# Mutating a nanobody against the Acinetobacter molybdopterin synthase sulfur carrier subunit

The target is the molybdopterin synthase sulfur carrier subunit from Acinetobacter.

Target sequence: MSAVQVTIEGYGAIQRQLPSKLILDYPSEVLVSDVLAKIVNQYPEVQKALDRCACAIGEDIIARQTILKTDCTLVLLSPVAGG

Starting nanobody, numbered sequentially along the chain: AVQLQASGGGFVQPGGSLRLSCAASGFIDSRDYIGWFRQAPGKEREFVSAIKWSGGKTYYADSVKGRFTISRDNSKNTVYLQMNSLRAEDTATYYCARFNLRRIISGSGLEPYFVWGQGTQVTVSS

Modelled complex:
């Protein structure tokens, strides 16, 4: 088992509710849903926006039950009509 | 230019069903998604479901999983959202969108490109 560093990048509405640099470290593999729960723990105000977004890695939308096994960038897509 | 035409909204009782259609004109890249988003009055637009054009892999928000089914008709360039077991909380304007994730570069700040269709109203009330 190896440590996993997850970099969080928000796009759209959620981008304004998160710090510009958010990196979470885990001692082993981690569920996407657990990463999102940790974000909410640190930034409770983002819960609603986070519940509405799609999650992606690279060019692929991923399910929240996906297990992250290696360092990655987790993209949070919060589509906005106004910006 | 790609244009998206959404249709199929209406009024329905709780527990009922509706099928939304999104007809796309023009070229759709194999790496693109066609998906559905919805926006209730006073709320932000939220992800509902998407289908990847190549391979047809489907994705659902947790709130609709098991009740909604996204599909496509290759012969018509059309994506469908079958909505079953509808609830009052599903009331919203539903928008279809074409988008891709090719422009996301870690640390770059570039936003994904979205093309939106007109919305179609779904109202679920007793």

Every structure and every effect on binding here is a computational prediction, not a measurement.

## I28T + R102K

Were the binder to take on I28T + R102K, predicted binding would stay about the same. Position 28, in CDR1, makes no consistent target contact with either side chain. In CDR3, R102 rests against target E59, whereas lysine keeps the charge but only grazes it. That packing seems to matter little here, and the starting design remains the parent sequence.

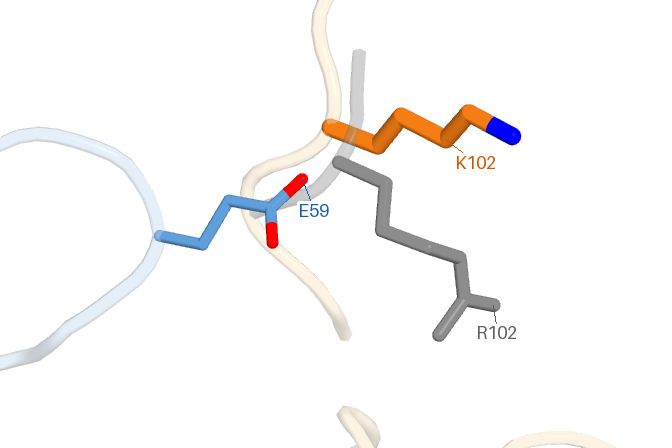
R102K beside target E59, with the old side chain in gray, the new one in orange and the target in blue. Throughout, dashed lines are the polar contacts of just the one model drawn; the text follows the consensus of the predictions, so the two can differ.

## L101I + P112G

The L101I + P112G mutant looks like an improvement in the prediction. In CDR3, L101 touches target E59 and D60; isoleucine keeps both and adds A56 and L77, so its branching may suit that nonpolar patch. G112 gives up the proline's contact with target Y11, which binder I105 now meets. Binder I104 shifts from target V75 to L77, and binder E44 picks up target R52. Neither mutation can be credited alone, and both are carried forward.

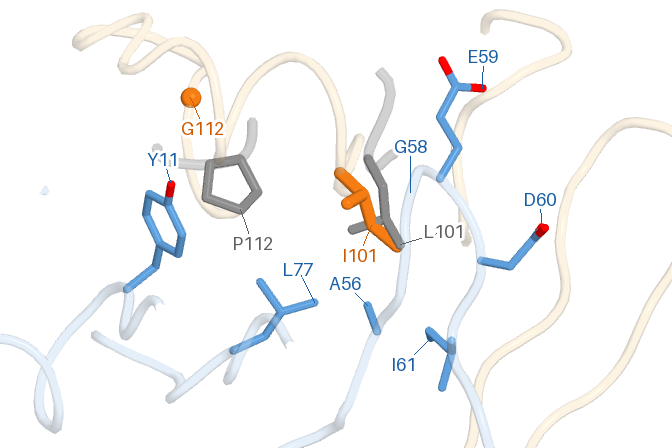
L101I and P112G with target Y11, A56, E59, D60 and L77.

## F114Y

With F114Y, the complex is predicted to form more readily. Both rings at this CDR3 position lie against target P79, a common pairing of aromatic and proline. Tyrosine adds a hydroxyl, but no partner for it appears, so the contacts do not explain the gain. Y114 joins the parent sequence.

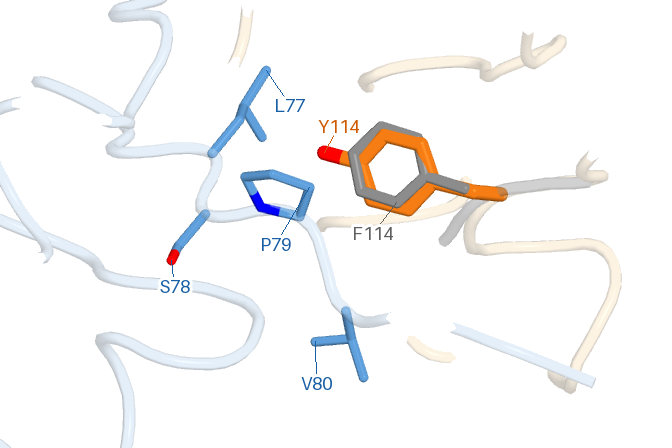
F114Y beside target L77, S78, P79 and V80.

## R31K + R102L

Against the target, R31K + R102L registers as no real computed change from the parent sequence. R102 by now forms a salt bridge with target E59, and leucine retains only the packing. However, K31 in CDR1 makes its own bridge to E59, which R31 hardly reaches, and binder K52 adds another. Binder Y33 also gains a hydrogen bond to target D60, and binder I101 touches target I61. These gains may offset the lost bridge. Neither mutation is kept.

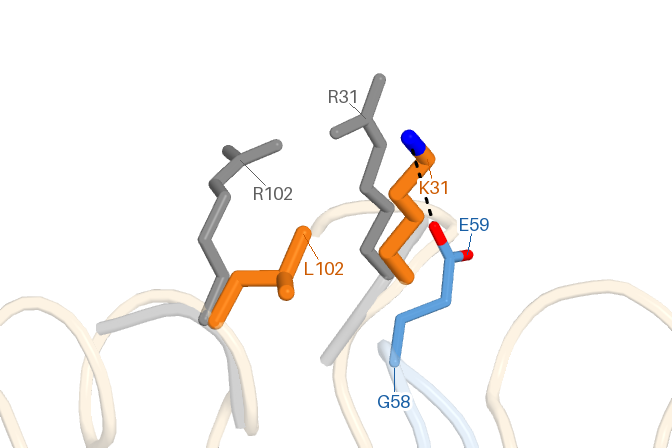
R31K and R102L near target G58 and E59.

## R31A

The R31A variant shows essentially unchanged predicted binding. Arginine and alanine both merely brush target E59, so the long, charged side chain appears dispensable in this background. The parent sequence keeps R31.

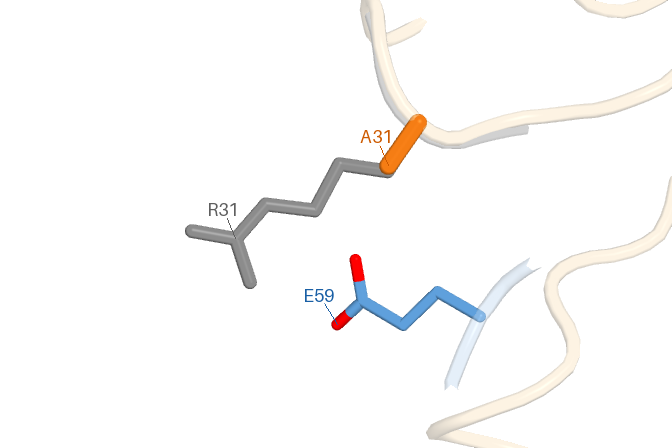
R31A next to target E59.

## K52T + I105T

Giving the binder K52T + I105T would leave modelled binding much as it is. In CDR2, T52 loses the salt bridge to target D60, but binder K57 forms one instead, plausibly compensating. Binder Y33 loses its hydrogen bond to the target E59 backbone. In CDR3, T105 is beta-branched like isoleucine and still sits against target Y11 and V75. The pair is not carried forward.

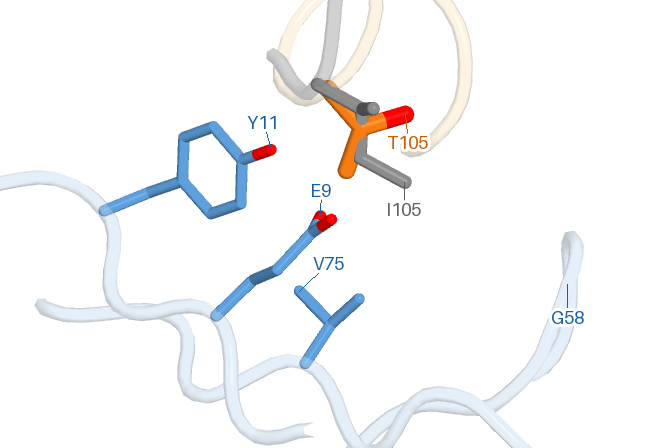
I105T among target E9, Y11, G58 and V75.

## I101H

Frankly, the I101H mutant looks like a large step backward in predicted binding. I101 nestles among target A56, E59, D60 and L77, while the histidine mutant cannot be placed reliably on the target. I infer that a flat, polar ring is a poor substitute for a compact aliphatic group here. Because this is a single mutation, the loss belongs to position 101, and isoleucine stays.

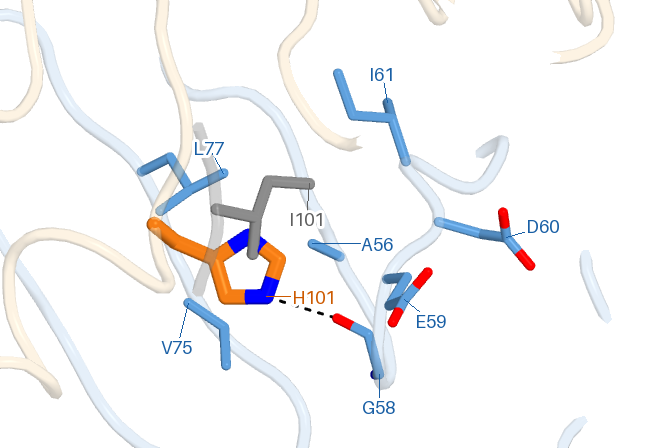
I101H with target A56, E59, D60 and L77.

## R102Y + I105S

With R102Y + I105S, the complex is expected to form far less readily. No dependable binding geometry emerges, so we can only reason from what is removed. Tyrosine cannot reproduce the R102 salt bridge to target E59, and serine offers little nonpolar surface to target Y11 and V75. Either could be responsible, and both are dropped.

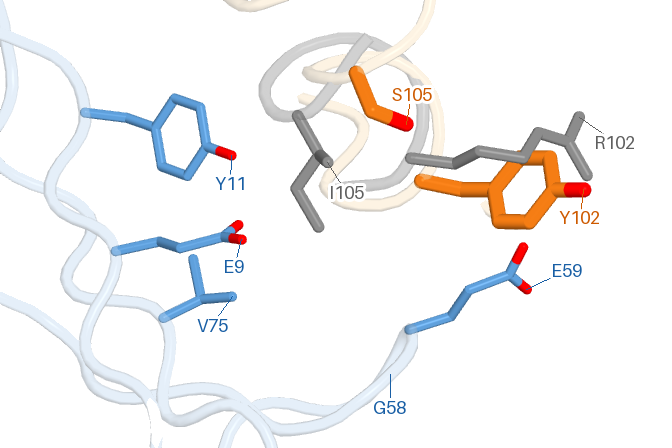
R102Y and I105S laid onto the parent sequence's pose, with target Y11, E59 and V75.

## Y33H + I101N

For Y33H + I101N, the computed result is a severe regression from the parent sequence, and the binder's placement becomes uncertain. Y33 normally lies against target I61 and hydrogen-bonds to the backbone of E59 and I61, which a shorter histidine may not reach. Asparagine puts a polar amide where I101 meets target A56 and L77. Given I101H, that alone might suffice, so the cost of Y33H is unknown. Neither is kept.

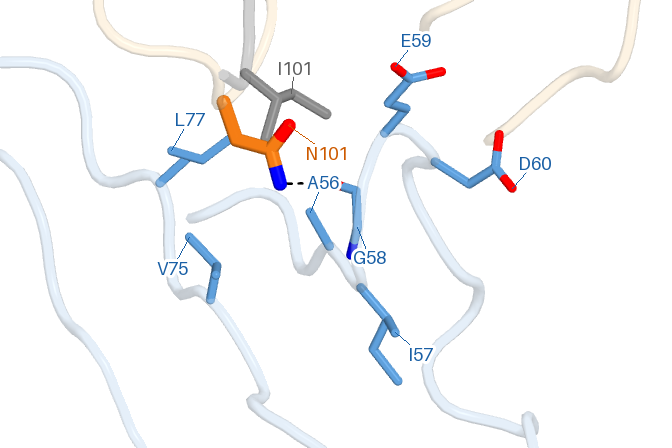
I101N among target A56, E59, D60 and L77.

## I104L + I105T

The I104L + I105T variant shows much poorer predicted binding. In CDR3, L104 holds on to target L77 but loses Y11, while T105 retains Y11 and V75. Binder W116 also loses a hydrogen bond to the target V80 backbone. New contacts from binder Y59, D62 and L110, to target I62, Q65 and Y11 respectively, evidently do not compensate. Since I105T is tolerated alongside K52T, I suspect I104L or the combination. The parent sequence stands.

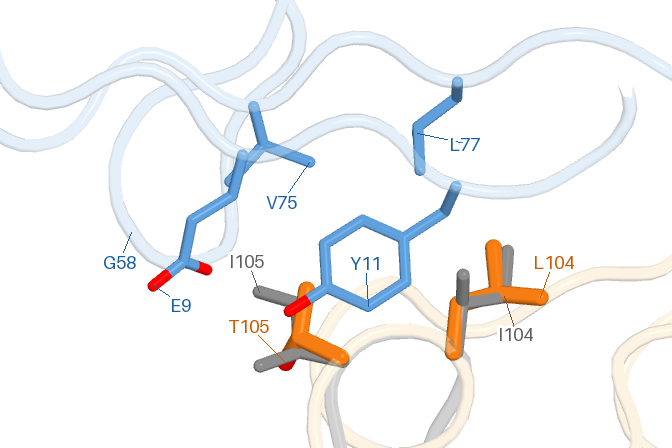
I104L and I105T with target Y11, V75 and L77.

## R31H + I101K

Were the binder to carry R31H + I101K, the predicted result would be a heavy loss of binding, with no trustworthy bound arrangement. R31 scarcely touches target E59 and tolerates alanine, making I101K the likelier cause. Lysine might seem a natural partner for target E59 and D60, but this position also faces A56 and L77, where burying a charge would be costly. Both mutations are discarded.

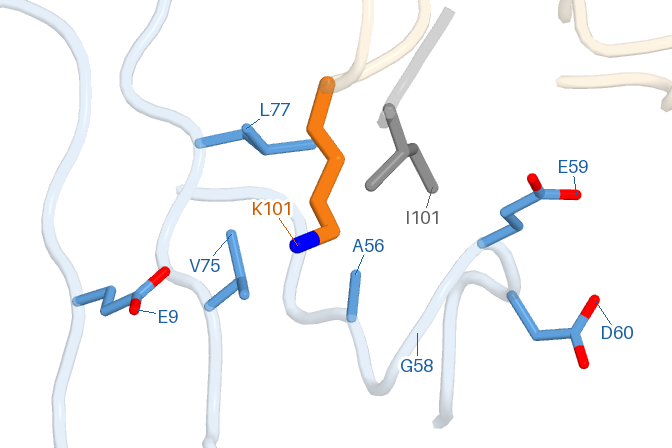
I101K near target A56, E59, D60 and L77.

## Y114I

The Y114I mutant looks like a step backward in the model. Tyrosine leans on target P79, whereas isoleucine finds no lasting contact, and the hydrogen bond from binder W116 to the target V80 backbone disappears. Phenylalanine also reaches P79, which suggests that the site needs a ring more than mere hydrophobicity. Y114 is retained.

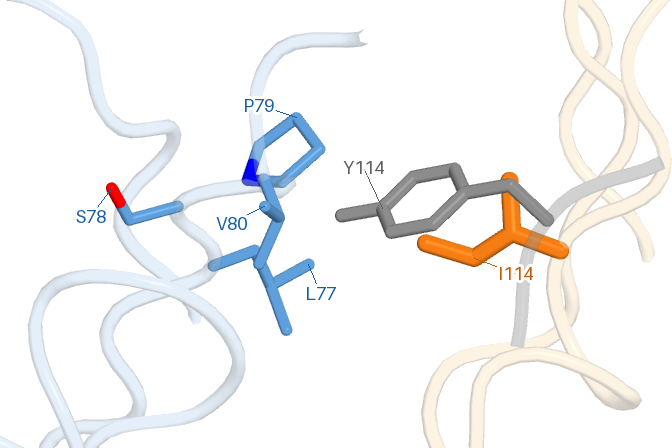
Y114I alongside target L77, S78, P79 and V80.

## Y59D + E111D

With Y59D + E111D, the complex is computed to form more readily. In CDR2, D59 still touches target I61 but lacks the tyrosine's hydrogen bond to its backbone, which binder K57 now supplies. Binder Y33 gains packing against target D60 and loses its bond to the E59 backbone. Position 111, in CDR3, has no regular target contact either way. Perhaps D59 helps orient K57, but the contacts do not clearly explain the gain or separate the two mutations. Both enter the parent sequence.

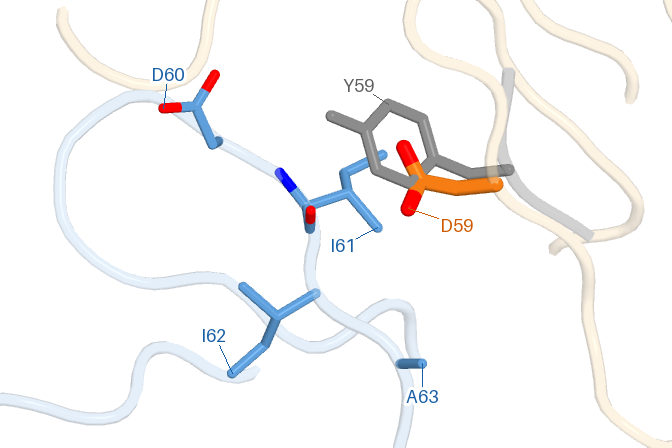
Y59D beside target D60, I61, I62 and A63.

## I105Y + Y114F

Against the target, I105Y + Y114F comes out as a steep predicted regression, and the model settles on no convincing complex. Y114F undoes an earlier gain, so it probably contributes. Tyrosine may also be too bulky for the space I105 occupies against target Y11 and V75, though its share is not isolated. Neither is adopted.

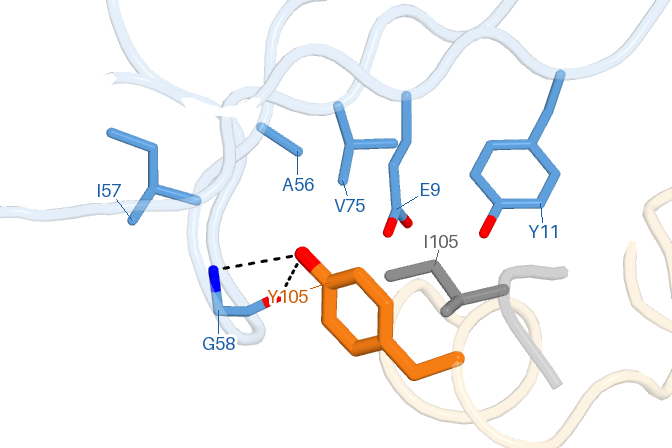
I105Y among target E9, Y11, G58 and V75.

## I101Y + R102K

The I101Y + R102K variant shows far poorer modelled binding and has no reliable position on the target. Lysine preserves the charge that pairs R102 with target E59, and it is tolerated alongside I28T in the starting background. Suspicion therefore falls on Y101, whose large ring may not fit against target A56 and L77. The parent sequence is unchanged.

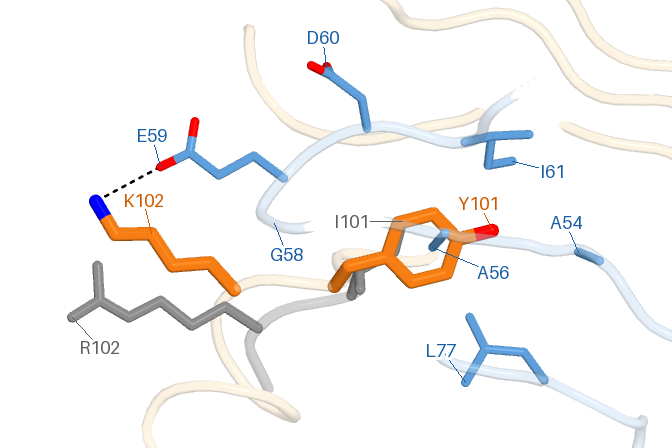
I101Y and R102K with target A56, E59, D60 and L77.

## D59Y + I101L

Were the binder to revert through D59Y + I101L, predicted binding would fall sharply. Y59 regains its hydrogen bond to the target I61 backbone and touches I62, and binder Y33 recovers its bond to the target E59 backbone. But binder K57 and F47 lose their contacts with target I61, and binder I104 loses target L77. L101 keeps target E59, D60 and L77 while missing A56. This fits a preference for isoleucine's shape, although two mutations cannot prove it. Neither is kept.

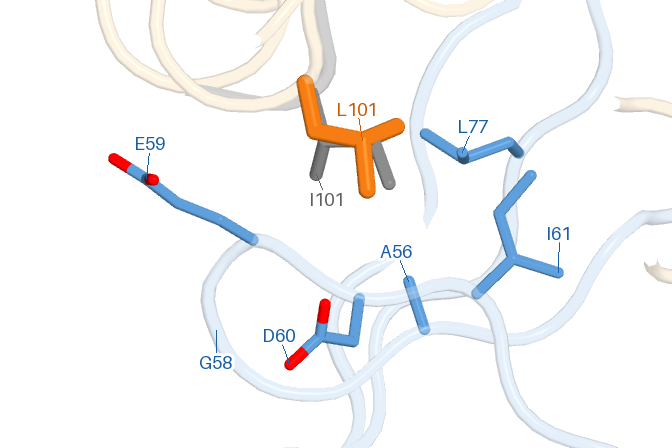
I101L among target A56, E59, D60 and L77.

## What this target wants from a binder

The best design carries Y59D + L101I + E111D + P112G + F114Y. Its predicted binding is far better than that of the starting design, with moderate confidence in the modelled interface.

Final sequence: AVQLQASGGGFVQPGGSLRLSCAASGFIDSRDYIGWFRQAPGKEREFVSAIKWSGGKTDYADSVKGRFTISRDNSKNTVYLQMNSLRAEDTATYYCARFNIRRIISGSGLDGYYVWGQGTQVTVSS

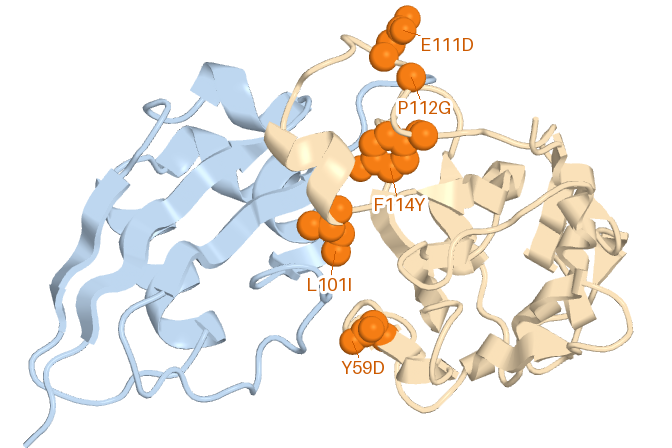
The whole final complex, with the target in pale blue, the binder in pale orange and side chains that differ from the start as orange spheres.

The predictions favor closely fitted aliphatic side chains in CDR3, set against the target's strands. Binder I101 covers target A56 and L77, I104 covers Y11 and L77, and I105 covers Y11 and V75. They also favor aromatics around target P79, supplied by binder Y114 and framework F37 and W116. At position 114, tyrosine does better than either phenylalanine or isoleucine.

The target's acidic E59 and D60 are met by binder R31, K52 and R102. Individual salt bridges appear replaceable when another basic residue steps in. Target I61 is surrounded by binder Y33, F47, D59 and F99, with K57 bonding to its backbone, and binder F47 also pairs backbone to backbone with target R52. None of these contacts around I61 and R52 is tested in isolation.

Above all, the predictions argue against replacing I101: every mutant that puts a polar, charged or aromatic residue there, or even leucine, fares much worse, though only histidine is tested alone. On the weaker evidence of paired mutations, they also discourage leucine at 104 and serine or tyrosine at 105.